Researcher: How does a binder grip a surface made largely of glycines, alanines and other nonpolar residues, with only scattered polar groups to pair with? That is the problem at this mostly helical site on a MobA-like NTP transferase domain-containing protein from Pseudomonadota.

The target: MSPPFPPSSAPVVIVLAAGRGERFSASGGSVHKLAALLAGRPVLEHVLAAVRSSGLPHHLVQADASRPGMGDSIAAGVRATADAPGWLILPADLPLVCGESLRAVAAALAQHAAAVPMYQGTRGHPVGFSVACRGGLLNLKGNQGAAPVLRAYQAMNSIAFLELDDIGIVTDIDTVEDLERAEVLLAAR

The starting 89-residue minibinder: SMEKMKEIAKEIDKILDELEKLYKDDPKAQKILKEMKEAAKKMIKSKAAREEFKKLLMKLIEHQGPAEEVEKAFAIAELWGEFTKLASQ

Modeller: All structures and outcomes here are computed by a structural model, so they are plausible but unmeasured.

Researcher: The binder's Trp80, in helix 4, rests against the target's Met156. What does W80Y do?

Modeller: It is computed to be strongly unfavorable, and the starting design stays. No reliable binding arrangement emerges, so I can only suggest that the smaller ring covers the methionine less well.

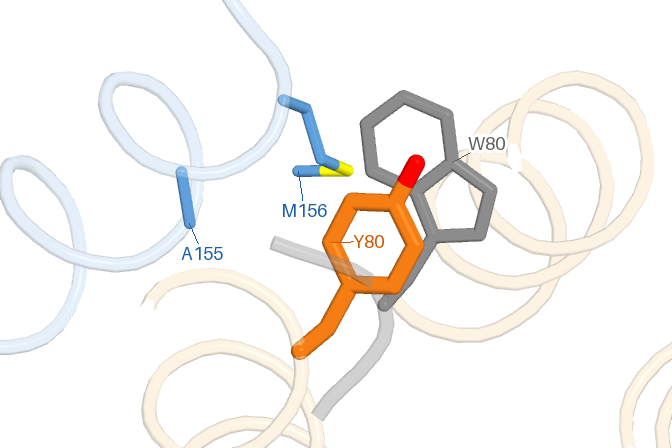
W80Y near target Ala155 and Met156, with the old side chain gray, the new one orange and target residues blue. Each close-up shows one of several predicted models, with close polar atoms joined by dashes; some don't hold up in repeat predictions, and the text doesn't count them.

Researcher: Ile61, in binder helix 3, also touches target Met156. What about I61G?

Modeller: This mutation is computed to be strongly favorable and gives the new running best. Gly61 forms a backbone-to-backbone hydrogen bond with target Gly135. Binder Met58 gains target Ala113 and Ala132, binder Glu62 shifts from Ala132 to Val131, and binder Gln64 leaves Gly135. Removing the branched side chain probably lets the two backbones come close enough to pair.

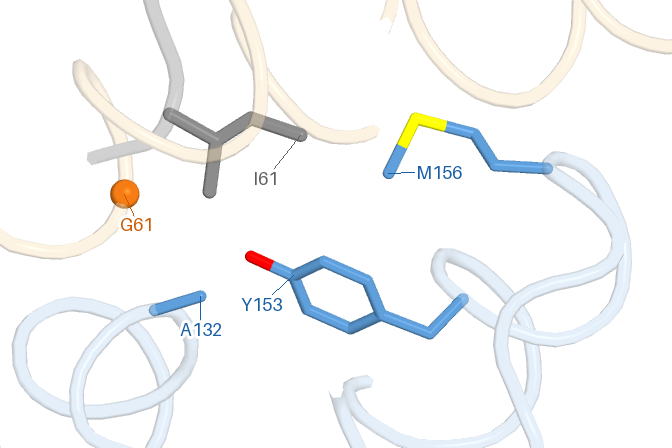
I61G with target Ala132, Tyr153 and Met156.

Researcher: Binder Lys4, in helix 1, has no lasting contact with the target. How does K4R fare?

Modeller: It is computed to be about neutral and is not kept. Arginine preserves the charge and likewise finds no steady partner.

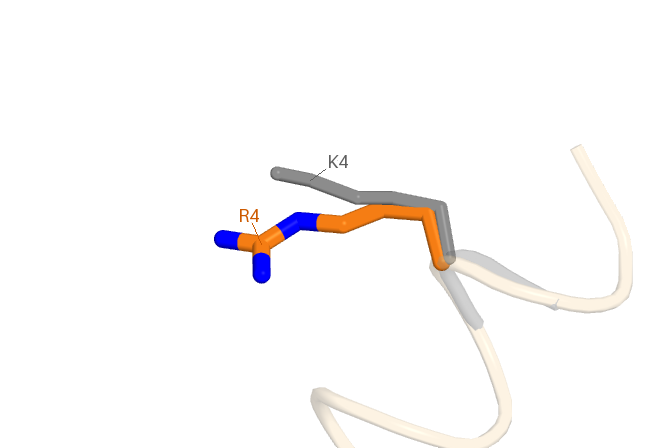
K4R, with no target residue near enough to draw.

Researcher: Pro66, in a binder loop, just grazes target Asn139. What happens with P66T?

Modeller: The variant is computed to be favorable, so the running best now carries I61G and P66T. Thr66 still only brushes Asn139, but binder Val70 gains contact with target Gly136. Releasing proline's backbone constraint may help the neighboring helix settle.

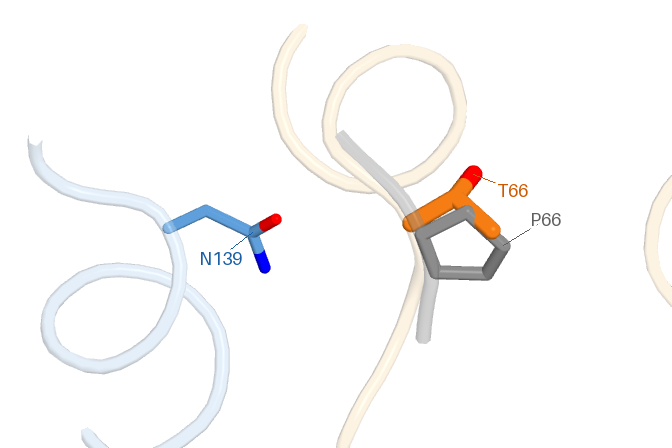
P66T beside target Asn139.

Researcher: Binder Glu62 touches target Val131, and its backbone hydrogen-bonds to target Arg134. What about E62Y?

Modeller: That is computed to be unfavorable and is dropped. Tyrosine keeps both interactions and also lies against Arg134. However, binder Gln64 trades target Leu138 for Gly135, binder Val70 leaves Gly135, and binder Gly65 loses its hydrogen bond to target Asn139. Replacing a flexible, charged side chain with a ring may unsettle the adjoining loop.

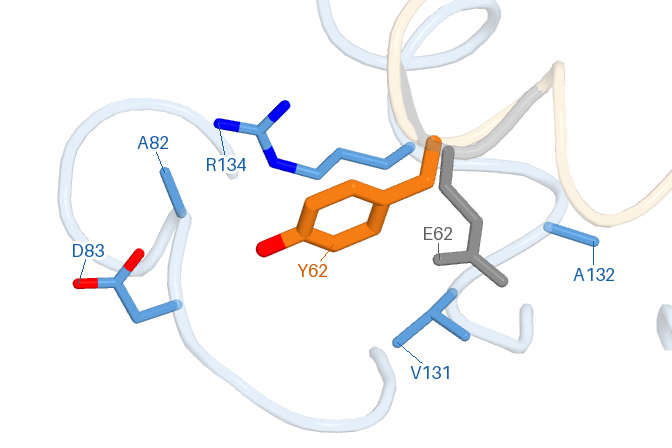
E62Y with target Val131, Ala132 and Arg134 among its neighbors.

Researcher: Ala77, in binder helix 4, sits against target Ala152 and Met156. What does A77F give?

Modeller: It is computed to be strongly unfavorable, leaving the running best unchanged. The binder cannot be placed with confidence; perhaps the ring has no room between the helices.

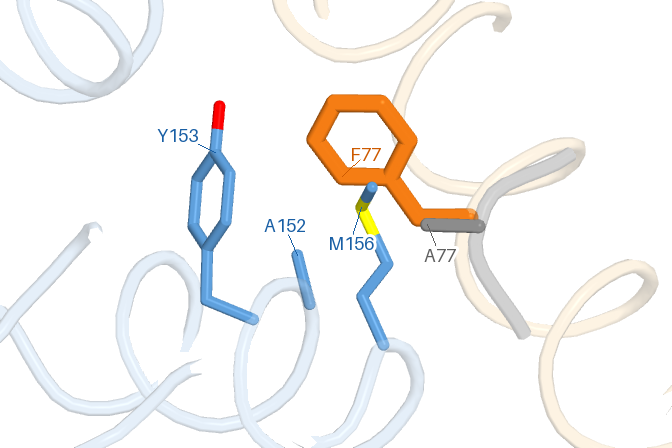
A77F with target Ala152, Tyr153 and Met156.

Researcher: And A77I, replacing that same alanine?

Modeller: This too is computed to be strongly unfavorable, so alanine stays. Isoleucine keeps target Met156 but touches Tyr153 instead of Ala152. Binder Val70 loses target Asn139, and binder Phe74 loses target Pro148. Both substitutions suggest that bulk here pushes helix 4 out of position.

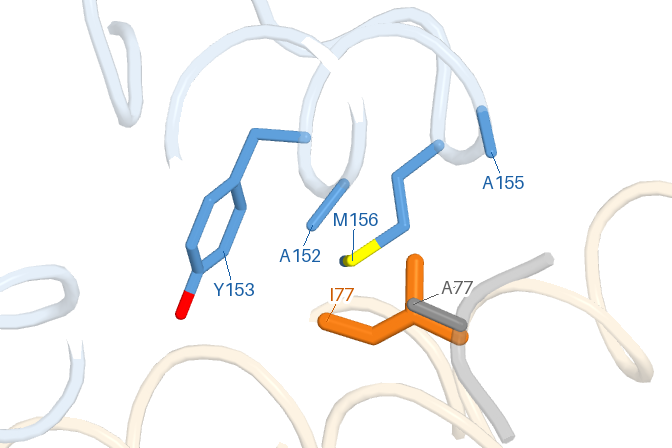
A77I with target Ala152, Tyr153, Ala155 and Met156.

Researcher: Back at binder Glu62, beside target Val131 and Arg134, how does E62L compare with the running best?

Modeller: Leucine is computed to be strongly unfavorable and is discarded. With no trustworthy model of the complex, contacts cannot explain this, though losing the charge may matter.

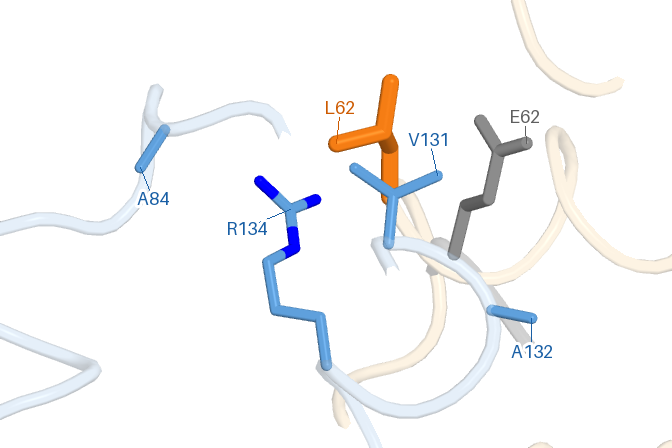
E62L with target Ala84, Val131, Ala132 and Arg134.

Researcher: Met58, in binder helix 3, contacts target Ala113 and Ala132. What follows from M58F?

Modeller: The effect is computed to be roughly neutral, and methionine remains. Phenylalanine keeps both alanines and also reaches target Tyr153, Met156 and Ser158. There seems to be room for a ring, but touching more residues does not necessarily improve predicted binding.

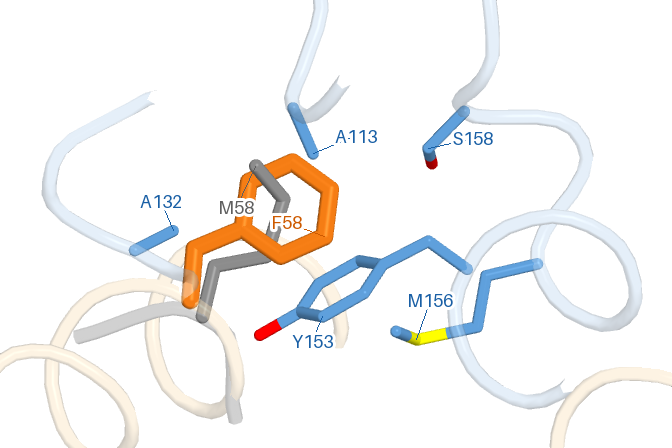
M58F with target Ala113, Ala132, Tyr153, Met156 and Ser158.

Researcher: Gly81, in binder helix 4, makes glancing contact with target Ala155. What about G81N?

Modeller: It is computed to be strongly unfavorable and is not carried forward. Asparagine presses against Ala155, while binder Ala77 loses target Ala152 and binder Val70 loses target Asn139. The added side chain may prop the helix away from the surface.

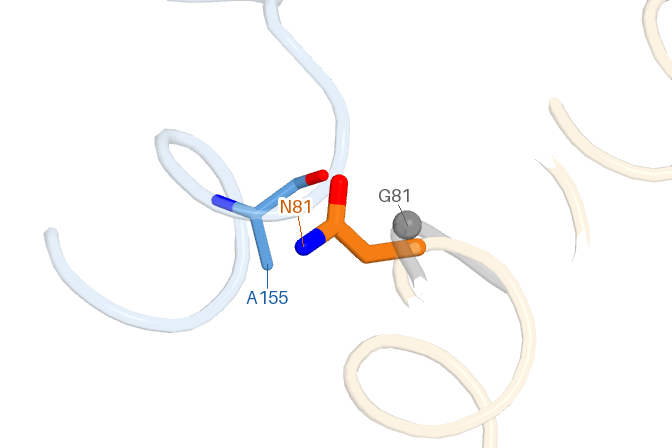
G81N beside target Ala155.

Researcher: What if E62W replaces the binder glutamate that meets target Val131 and Arg134?

Modeller: That variant is computed to be strongly unfavorable, so Glu62 stays. Tryptophan touches both residues and retains the backbone hydrogen bond, but binder Gln64 loses target Leu138 and binder Phe74 loses target Pro148. Tyrosine, leucine and tryptophan all remove a negative charge near Arg134. That could be their shared cost, although no salt bridge is predicted there.

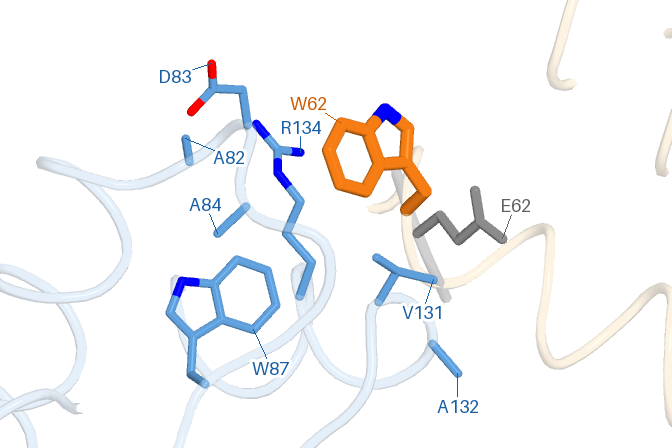
E62W with nearby target residues including Trp87, Val131, Ala132 and Arg134.

Researcher: Val70, in binder helix 4, lies over target Gly135, Gly136 and Asn139. How does V70L do?

Modeller: The mutation is computed to be unfavorable and is set aside. Leucine keeps Gly136 and Asn139 but loses Gly135. Glycines leave the target's backbone exposed, and compact valine probably fits that shallow surface better.

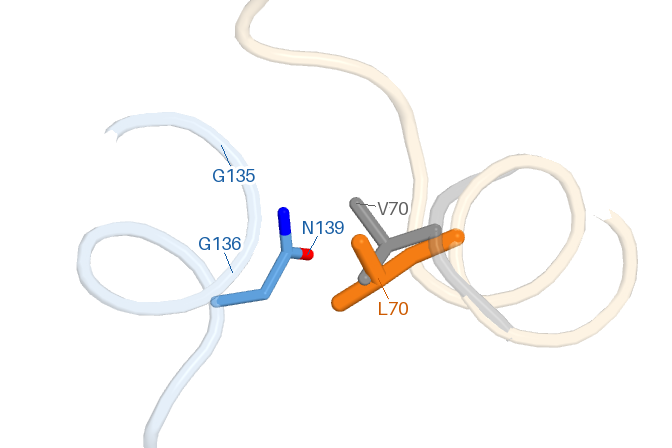
V70L with target Gly135, Gly136 and Asn139.

Researcher: Binder Phe74, a turn further along, meets target Pro148, Val149 and Ala152. What does F74Y do?

Modeller: Adding the hydroxyl is computed to be strongly unfavorable, and the running best stands. Of those partners, tyrosine keeps only Ala152. Binder Lys54 gains a hydrogen bond to the backbone of target Asn157, but binder Gln64 loses target Leu138 and binder Gly65 loses its bond to target Asn139. The nonpolar patch may offer the hydroxyl neither space nor a partner.

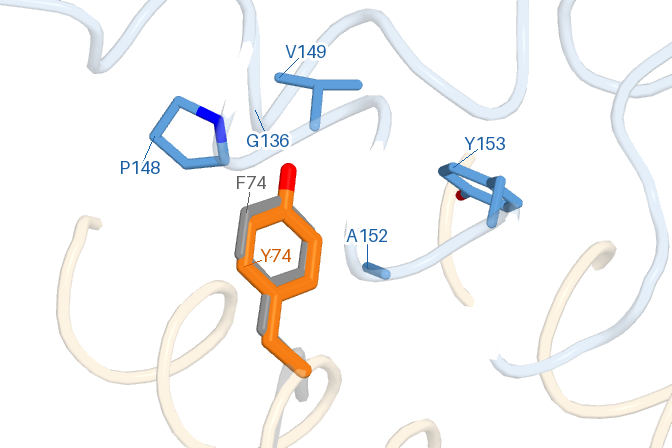
F74Y with target Gly136, Pro148, Val149, Ala152 and Tyr153.

Researcher: And F74L, on that same patch?

Modeller: It is computed to be unfavorable and is not adopted. Leucine touches only target Ala152, and binder Val70 loses target Gly136. Binder Glu78 gains contacts with target Arg151 and Ala152, including a salt bridge to the arginine. These apparently cannot make up for leucine's shorter reach.

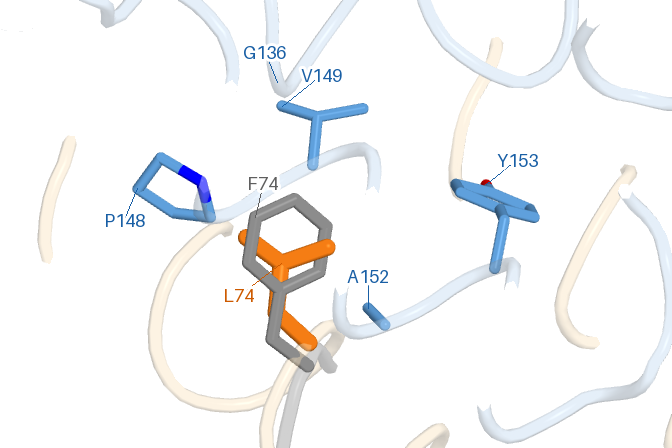
F74L with target Gly136, Pro148, Val149, Ala152 and Tyr153.

Researcher: What about F74M in place of that phenylalanine?

Modeller: Methionine is also computed to be unfavorable, so Phe74 stays. It reaches target Gly136, Val149 and Ala152 but misses Pro148. Binder Glu78 gains the salt bridge to target Arg151, while binder Val70 loses target Gly136 and Asn139. Together, the substitutions suggest that this patch suits a flat, wholly nonpolar ring.

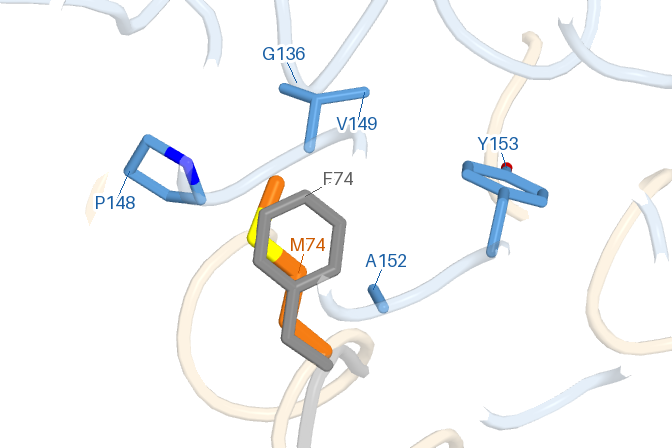
F74M with target Gly136, Pro148, Val149, Ala152 and Tyr153.

Researcher: Which design is best overall?

Modeller: The one carrying I61G and P66T, computed to be strongly favorable relative to the start, with a confidently predicted interface.

Its sequence: SMEKMKEIAKEIDKILDELEKLYKDDPKAQKILKEMKEAAKKMIKSKAAREEFKKLLMKLGEHQGTAEEVEKAFAIAELWGEFTKLASQ

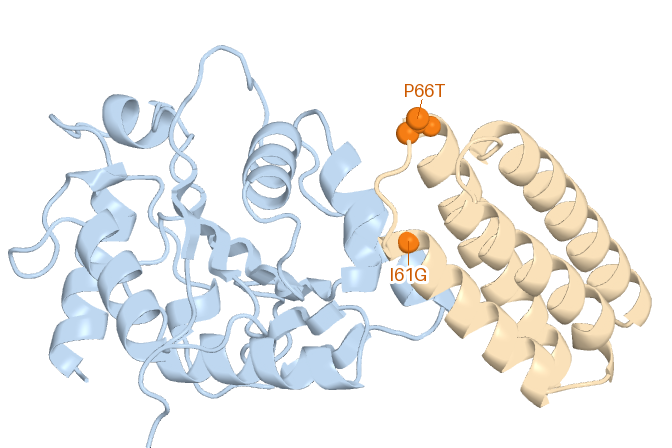
The final complex, with the target pale blue, the binder pale orange and side chains that differ from the start as orange spheres.

Researcher: What does this target want from a binder?

Modeller: The predictions favor close backbone approach. Glycine at binder position 61 pairs with target Gly135, the backbone of binder Glu62 bonds to target Arg134, and those of binder Gly65 and Ala67 bond to target Asn139. Threonine is preferred to proline at binder position 66.

They also favor nonpolar side chains sized to the surface: binder Val70 over the target's glycine pair, Phe74 against target Pro148, Val149 and Ala152, and methionine or phenylalanine at binder position 58. Binder Lys54, Leu57, Ala77 and Trp80 surround target Met156, with Lys54 hydrogen-bonding to its backbone and to target Ser158.

On the binder, the predictions argue against enlarging Ala77 or Gly81, lengthening Val70, swapping Glu62 for a bulky hydrophobic residue, putting tyrosine at 74 or 80, and trading the Phe74 ring for a flexible chain.